# Reading a Greasy Strand Face: Nanobody Design Against a Sulfolobus DUF3211 Protein

The most distinctive feature of this site is a phenylalanine on an exposed strand, with greasy neighbours on the same face and a loop carrying a second phenylalanine beside it. The target is a DUF3211 domain-containing protein from unclassified Sulfolobus, and the binder is a nanobody. Every structure and every binding effect described here was computed, not measured.

Target sequence: MRNRETEYQLFEVINVKPLIVKFSVKDENITLMFYLIPNLVRIEKDQVVSVVSSAIFSVFSDKPRFDDMCDPRKFINKTPIIPEITTIDEGGTEIRVNDKKIIKIKAKITNINVYSDLRDNLGNPCVNVSWIQSINVE

Starting nanobody sequence: QVQLQESGGGLVQPGGSLRLSCAASGSISNVPQSGWYRQAPGKQREPVAISTSGGSTAYAEPVKGRFTISRDNAQNKVYLQMNSLKPEDTAVYYCWLLEFLEIKPSWGQGTQVTVSS

Structure prediction before any mutation:
């Protein structure tokens, strides 16, 4: 038995649609837009087996306010609020690999921790997002 | 990306008023958040005011009661009315917009406000 070589593939991003979710904390309504940005596509054993992606997201609130700035080190000492989330758009990123194969990747948010007493530089609440990725090869 | 240009800055005596304008290169009707920041010499950039499309506003403590943010969607402009100006308000003022589906706000180039006798 042998492991096949990992191959990095050339790819082209066709489309990036955000995953859009909404949630509420203490009468504040929050929209989060989450983008998957593929960095690497790997083939193992003659099949596409992984896409390594970066995640970028933005948050906006209907009731922004100024407060202490976001600092991930402060999250350890604070109890987050964990809201129920509603998916507005599942989004997804499409890429073409080697001019032939279309790969669609999607994120699913598994958890959002909201630290409503911490605000970013635009007055939106600080969040920590947990997510997983799925891959569909066409 | 929308482009932003501030205007209305200048030299004014303490107690005076100025109205800053921020012209956007495109429609702001779907812009959920907009605001103003300022940066005084030797200081970090600090928030001044925020406005949402739903009409909520927030103001930094030093400007509450003196400054009023507003927007005109028909003309694609955001305004900052500054009354009772103080020497401490001397700064470059920047407008910003966070468009729907954007990760980061668009920023203007800034307009100088100088409050001195």
């Amino acid at each position: 038995m042998r492991n096949r070589e990992t191959e990095y593939q050339l790819f082209e991003v066709i489309n990036v649609k955000p995953l859009i979710v909404k949630f509420s904390v203490k009468d504040e309504n929050i929209t989060l837009m989450f983008y998957l940005i593929p960095n690497l596509v790997r083939i193992e054993k003659d099949q596409v087996v992984s896409v390594v992606s970066s995640a970028i997201f933005s948050v906006f609130s209907d009731k922004p306010r100024f407060d202490d700035m976001c600092d991930p080190r402060k999250f350890i000492n604070k109890t987050p609020i964990i809201p129920e989330i509603t998916t507005i758009d599942e989004g997804g990123t499409e890429i073409r690999v080697n001019d032939k194969k279309i790969i669609k990747i999607k994120a699913k948010i598994t958890n959002i921790n909201v630290y409503s007493d911490l605000r970013d530089n635009l007055g939106n609440p600080c969040v920590n997002v947990s997510w997983i990725q799925s891959i569909n090869v066409e | 990306q929308v482009q932003l240009q501030e205007s209305g800055g200048g030299l004014v005596q303490p107690g005076g008023s100025l109205r800053l304008s921020c012209a956007a290169s495109g429609s702001i009707s779907n812009v959920p958040q907009s605001g103003w920041y300022r940066q005084a010499p030797g200081k970090q950039r600090e928030p001044v005011a925020i406005s949402t499309s739903g009409g909520s506003t927030a103001y930094a403590e030093p400007v509450k009661g003196r400054f009023t943010i507003s927007r005109d969607n028909a003309q694609n402009k955001v305004y900052l009315q500054m009354n009772s100006l103080k020497p401490e308000d001397t700064a470059v003022y920047y407008c910003w917009l966070l468009e729907f589906l954007e990760i980061k706000p668009s920023w203007g180039q800034g307009t100088q406000v100088t409050v001195s006798s």

Residues are numbered sequentially along each chain. The strand phenylalanine is target Phe60, and the loop one is Phe66. In the starting model, binder Pro32 (CDR1), Leu98 and Phe100 (both CDR3) lay against Phe60. Phe100 and Leu101 covered target Met33, while Ile103 covered Tyr35 and Ile56. Ile50 in CDR2 sat between Pro64 and Phe66, near Thr52, which also touched Pro64. At the more polar edge, the Gln33 side chain hydrogen-bonded to Asn124 and to the backbone of Ser61, and Ser56 bonded to the backbone of Asp62. Trp96 and Pro105 rested on Leu122. This was the first parent sequence.

## 1. Phe100Thr and Ile103Ser

This variant carried two CDR3 mutations, Phe100Thr and Ile103Ser, and was expected to hurt binding badly. Phe100 had covered target Met33 and Phe60, and Ile103 had covered Tyr35 and Ile56. Neither replacement could be placed reliably by the model. Two small, polar side chains probably gave this greasy surface too little cover, though the pair cannot be separated. The parent sequence was unchanged.

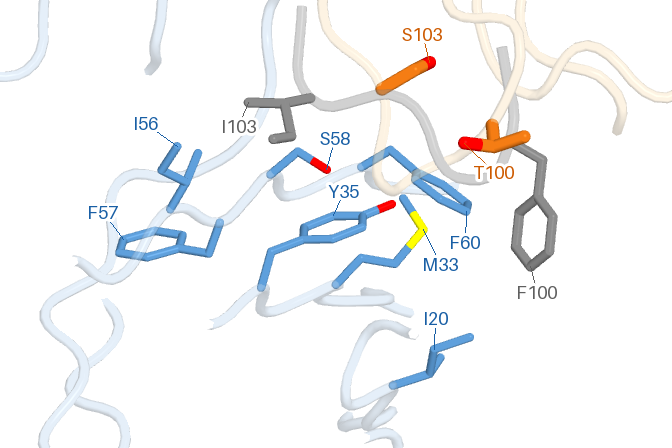
Close-up of Phe100Thr and Ile103Ser laid onto the earlier design's pose, with the old side chains gray, the new ones orange, and target residues including Met33, Tyr35, Ile56 and Phe60 blue. Throughout, dashed lines are the polar contacts of just the one model drawn; the text goes by what most predictions agree on, which may be fewer bonds.

## 2. Ile50Glu

A single CDR2 mutation, Ile50Glu, was tested next; it was expected to hurt severely. Ile50 had nestled against target Pro64 and Phe66, and the model gave no dependable position for Glu50. The likely reason is that a charged side chain is poorly suited to a spot lined by proline and phenylalanine. Ile50 was kept.

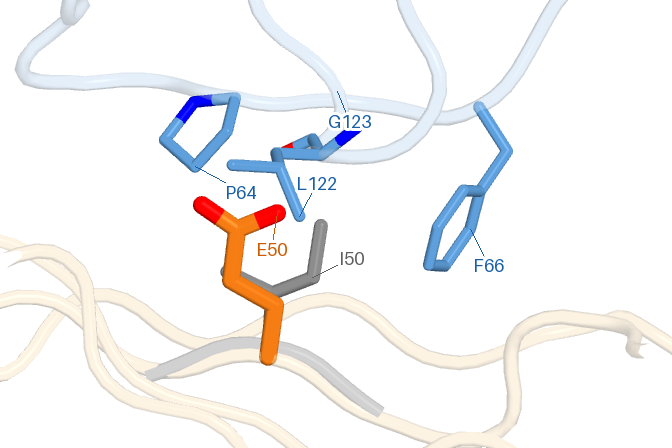
Close-up of Ile50Glu laid onto the earlier design's pose, near target Pro64, Phe66, Leu122 and Gly123.

## 3. Ala58Val and Phe100Gln

Here Ala58Val in CDR2 was combined with Phe100Gln in CDR3, and the pair was expected to hurt by a wide margin. Ala58 had made only glancing contact with target Pro64, Arg65 and Phe66, whereas Phe100 was in firm contact with Met33 and Phe60. Neither new side chain had a trustworthy placement. Losing the aromatic ring for a polar amide may have mattered, but the share owed to Val58 is unknown. The parent sequence stood.

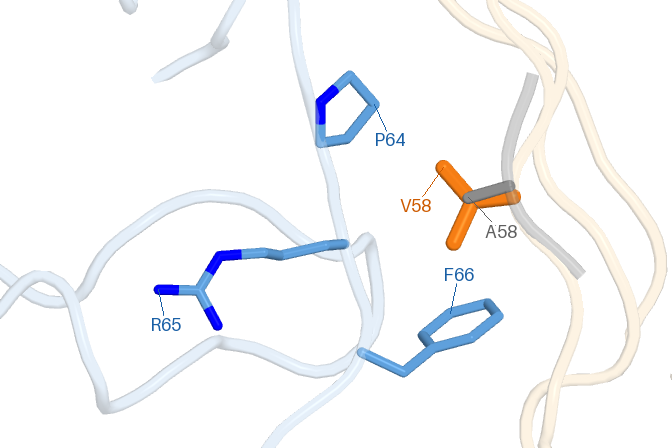
Close-up of Ala58Val beside target Pro64, Arg65 and Phe66.

## 4. Phe100Tyr and Leu101Phe

This variant paired two neighbouring CDR3 mutations, Phe100Tyr and Leu101Phe, and was expected to help. Tyr100 kept the contacts of Phe100 with target Met33 and Phe60. Phe101 stayed on Met33 and reached Pro18 and Ile20 as well, although the backbone hydrogen bond from position 101 to Tyr35 was no longer seen. The larger aromatic at 101 probably covered more greasy surface, but the two mutations were not tested apart. Both were carried forward in a new parent sequence.

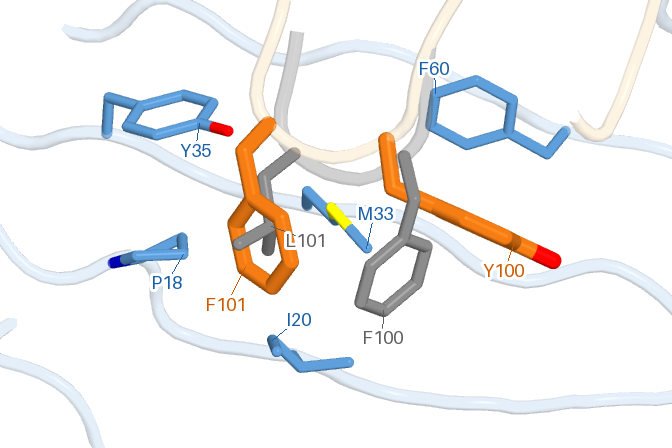
Close-up of Phe100Tyr and Leu101Phe against target Pro18, Ile20, Met33, Tyr35 and Phe60.

## 5. Ile50Asn and Ile103Val

With Ile50Asn in CDR2 and Ile103Val in CDR3, the variant was expected to hurt badly. Ile50 had rested on target Pro64 and Phe66, and Ile103 on Tyr35 and Ile56; the model was unsure where either replacement lay. Asn50 put a polar group in a greasy spot, a plausible cause given how Glu50 had fared there alone. Val103 was the milder change, yet its part remains unresolved. Neither was kept.

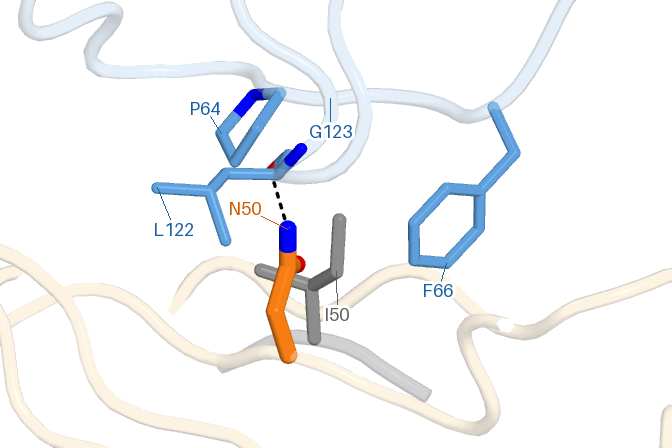
Close-up of Ile50Asn near target Pro64, Phe66, Leu122 and Gly123.

## 6. Gln33Leu and Thr52Ser

The mutations were Gln33Leu in CDR1 and Thr52Ser in CDR2, and together they were expected to help. Leu33 gave up the hydrogen bonds of Gln33 to Asn124 and the Ser61 backbone, and lay instead against target Phe60 and Pro64. Ser52 stayed beside Pro64 while adding contact with Asp62, including a side-chain hydrogen bond to its backbone. Nearby, Ser56 now touched Lys63. Greasy contact at 33 may have repaid the lost polar bonds, but the gain belongs to the pair. Both entered the parent sequence.

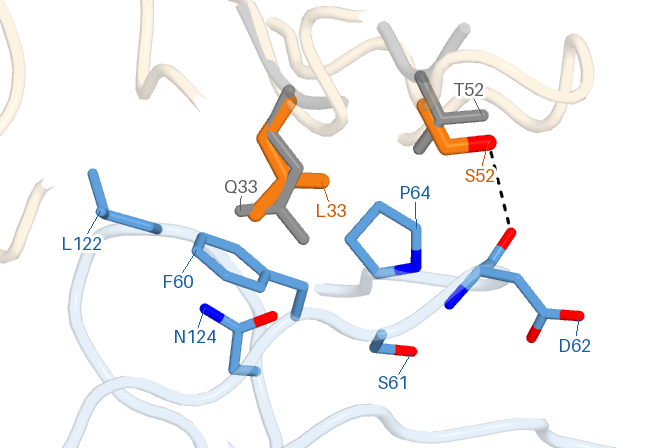
Close-up of Gln33Leu and Thr52Ser around target Phe60, Ser61, Asp62, Pro64, Leu122 and Asn124.

## 7. Leu33Arg and Leu98Phe

Leu33Arg in CDR1 came with Leu98Phe in CDR3, a combination expected to hurt greatly. Arg33 hydrogen-bonded to target Asn124 and to the backbones of Ser61 and Leu122, and kept Pro64, but lost Phe60. Phe98 held Phe60 and added Ser58 and Leu122. On paper these contacts look rich, so they do not explain the result. The parent sequence retained both leucines.

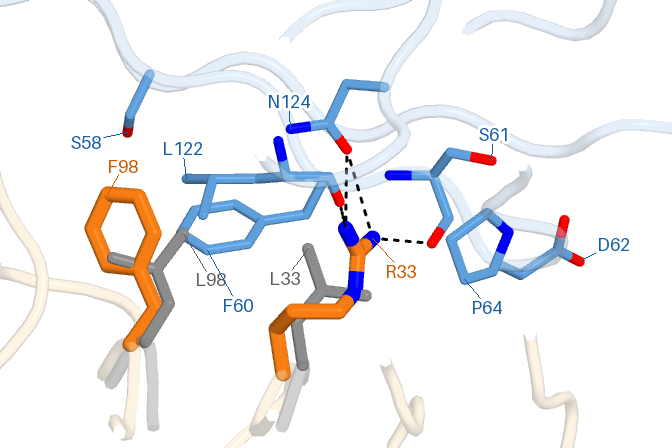
Close-up of Leu33Arg and Leu98Phe near target Ser58, Phe60, Ser61, Pro64, Leu122 and Asn124.

## 8. Leu33Gln and Phe101Asn

This variant restored the original residue at one position, Leu33Gln, and added Phe101Asn in CDR3; it was expected to hurt strongly. Leu33 had covered target Phe60 and Pro64, and Phe101 had covered Pro18 and Met33. Both new side chains were left without a reliable position. Replacing two greasy groups with polar amides probably weakened the cover, with no way to divide the blame. Leu33 and Phe101 remained.

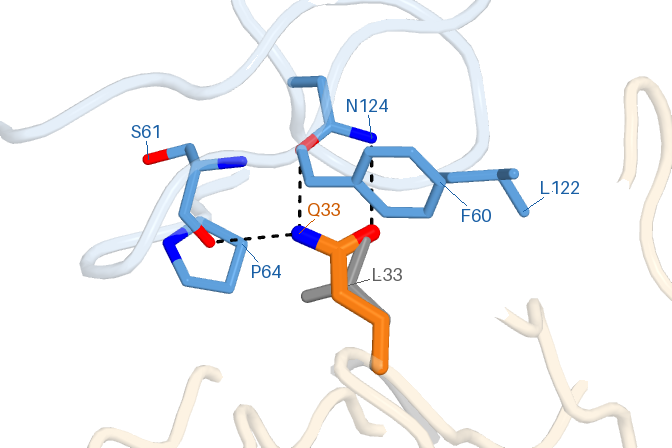
Close-up of Leu33Gln near target Phe60, Ser61, Pro64, Leu122 and Asn124.

## 9. Tyr100Ile

Only Tyr100Ile, in CDR3, was changed, and it was expected to hurt badly. Tyr100 had lain on target Met33 and Phe60; Ile100 had no pose the model could stand behind. Since isoleucine is itself greasy, the loss of the aromatic ring is the likelier problem. Tyr100 stayed in the parent sequence.

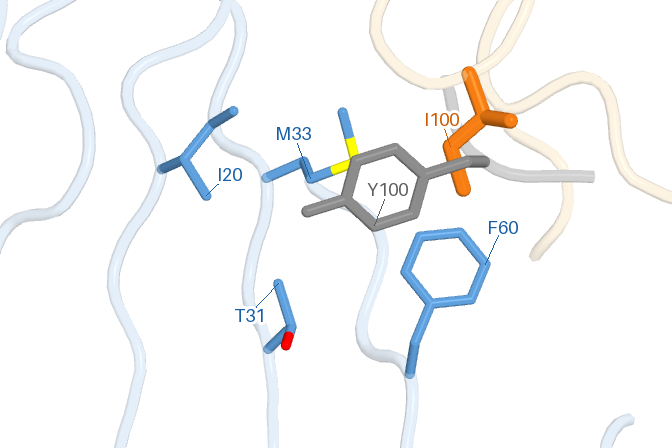
Close-up of Tyr100Ile against target Ile20, Thr31, Met33 and Phe60.

## 10. Leu98Met

The lone mutation was Leu98Met in CDR3, and it was expected to help greatly. Leu98 had touched target Phe60; Met98 kept that contact and extended to Leu122. The backbone of Glu102 also gained a hydrogen bond to Ser58. A longer, still greasy side chain probably bridged the two target residues better. Met98 joined the parent sequence.

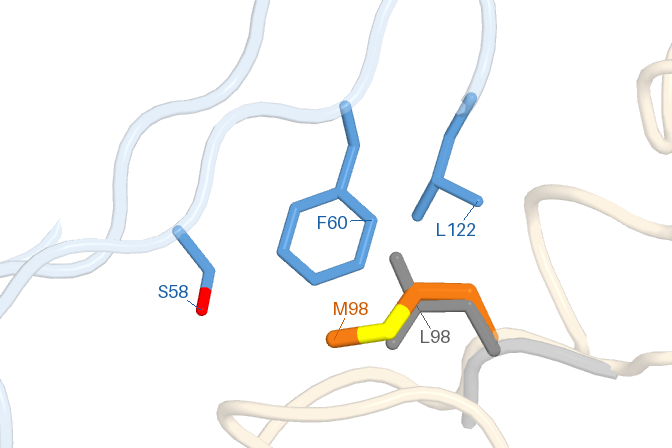
Close-up of Leu98Met with target Ser58, Phe60 and Leu122.

## 11. Ser52Glu and Tyr59Gly

Two CDR2 mutations, Ser52Glu and Tyr59Gly, made up this variant, which was expected to hurt severely. Ser52 had bonded to the backbone of target Asp62 and touched Pro64, while Tyr59 only grazed Phe66. Neither replacement was modelled with confidence. Glu52 would bring negative charge close to acidic Asp62, a likely source of repulsion, though Gly59 may have contributed. The parent sequence was unchanged.

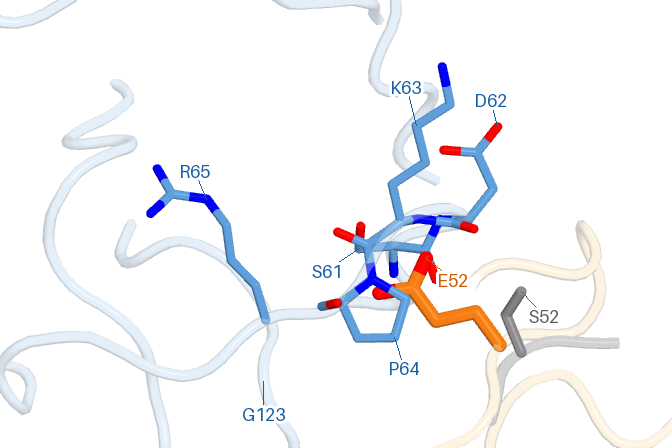
Close-up of Ser52Glu laid onto the earlier design's pose, near target Ser61, Asp62, Lys63, Pro64 and Arg65.

## 12. Tyr59Trp and Tyr100Met

Tyr59Trp in CDR2 was joined to Tyr100Met in CDR3, and the variant was expected to hurt by a large amount. Trp59 made no lasting contact with the target, where Tyr59 had brushed Phe66. Met100 kept target Met33 and Phe60 but lost Thr31. The nanobody also settled in a different pose, so the result cannot be pinned on either residue. Both tyrosines were retained.

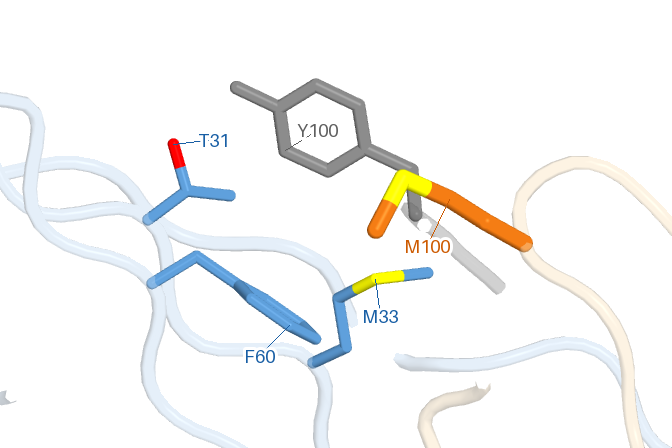
Close-up of Tyr100Met near target Thr31, Met33 and Phe60.

## 13. Ser52Trp and Trp96Ile

Ser52Trp in CDR2 and Trp96Ile in CDR3 were introduced together, and were expected to hurt badly. Ser52 had served target Asp62 and Pro64, and Trp96 had rested on Leu122; the model placed neither new side chain convincingly. One position became much bulkier and the other smaller, so a poorer fit is plausible, but the effects stay entangled. Ser52 and Trp96 were kept.

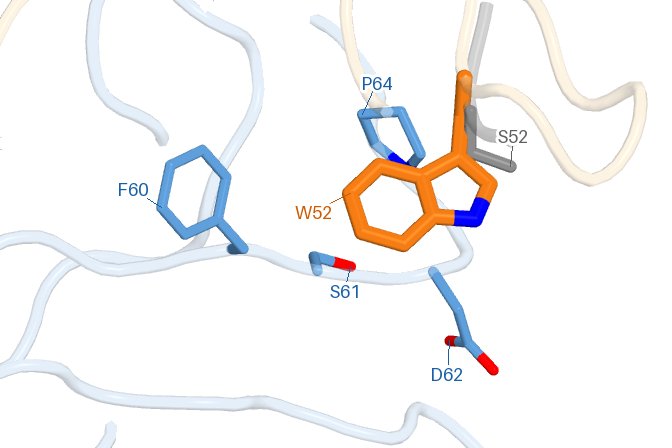
Close-up of Ser52Trp near target Phe60, Ser61, Asp62 and Pro64.

## 14. Met98Leu and Tyr100Pro

This variant undid an earlier change with Met98Leu and added Tyr100Pro, also in CDR3; it was expected to hurt greatly. Met98 had spanned target Phe60 and Leu122, and Tyr100 had covered Thr31, Met33 and Phe60. Neither replacement was placed with any certainty. Returning to Leu98 would by itself forfeit the large gain predicted for Met98, so the added cost of Pro100 cannot be read. The parent sequence held.

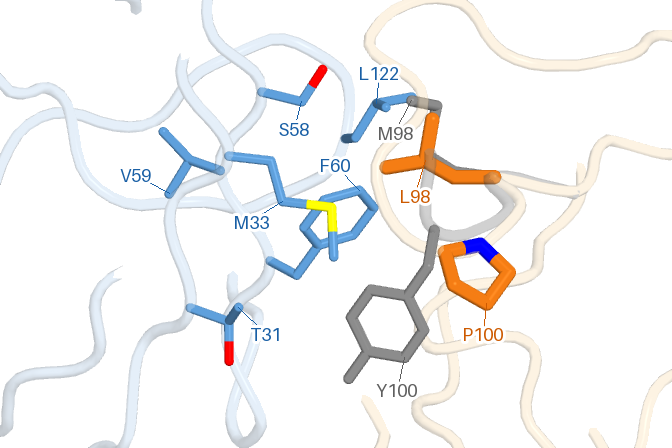
Close-up of Met98Leu and Tyr100Pro laid onto the earlier design's pose, near target Thr31, Met33, Ser58, Phe60 and Leu122.

## 15. Tyr59Leu and Pro105Val

The pair here was Tyr59Leu in CDR2 and Pro105Val in CDR3, expected to hurt strongly. Leu59 still only skimmed target Phe66, and Val105 still rested on Leu122. The losses appeared between them in CDR3, where the Glu102 backbone bond to Ser58 and the contact of Ile103 with Tyr35 both vanished. Those losses may account for the result, but not for which mutation caused it. Neither was adopted.

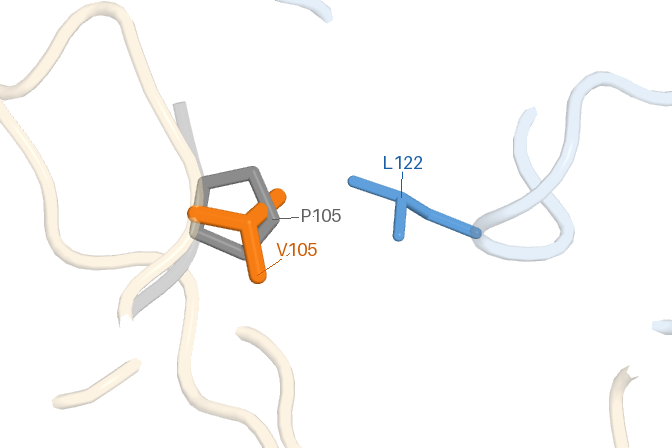
Close-up of Pro105Val beside target Leu122.

## 16. Pro105Leu

Pro105Leu, in CDR3, was tried alone and was expected to hurt, though less drastically than many other variants. Leu105 kept the contact with target Leu122, and Ile50 even gained one there. The contacts therefore do not explain the decline. Pro105 stayed.

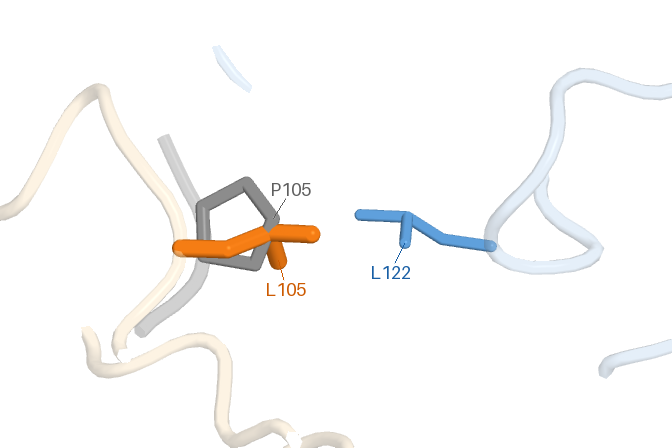
Close-up of Pro105Leu beside target Leu122.

## The final design and what this target wants

The best design was the parent sequence left standing after the last variant. It differed from the start by Gln33Leu, Thr52Ser, Leu98Met, Phe100Tyr and Leu101Phe, and was expected to bind far better than the starting nanobody.

Final nanobody sequence: QVQLQESGGGLVQPGGSLRLSCAASGSISNVPLSGWYRQAPGKQREPVAISSSGGSTAYAEPVKGRFTISRDNAQNKVYLQMNSLKPEDTAVYYCWLMEYFEIKPSWGQGTQVTVSS

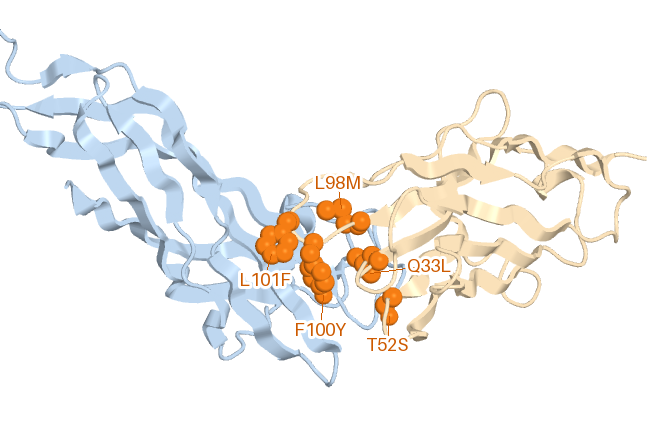
The whole final complex, with the target pale blue, the binder pale orange, and the side chains that differ from the start shown as orange spheres.

The predictions favored a greasy CDR3 centred on target Phe60. Position 98 had the clearest lesson: methionine, reaching both Phe60 and Leu122, was strongly preferred to leucine. Position 100 favored an aromatic side chain over Met33 and Phe60; isoleucine failed alone, and threonine, glutamine, methionine and proline failed in company. Phenylalanine at 101, over Pro18, Ile20 and Met33, came with a gain shared with Tyr100.

In CDR2, position 50 called for a greasy side chain against Pro64 and Phe66, with glutamate the clearest thing to avoid. Position 52 favored a small serine beside Asp62 and Pro64; glutamate and tryptophan fared badly there, but only in pairs. Leucine at 33 looked suitable against Phe60 and Pro64, again on paired evidence. Proline was best kept at 105, for reasons the contacts do not show. Ile103, Trp96 and Tyr59 were also safest unchanged, since every variant that altered them was predicted to be far worse, though always alongside another mutation.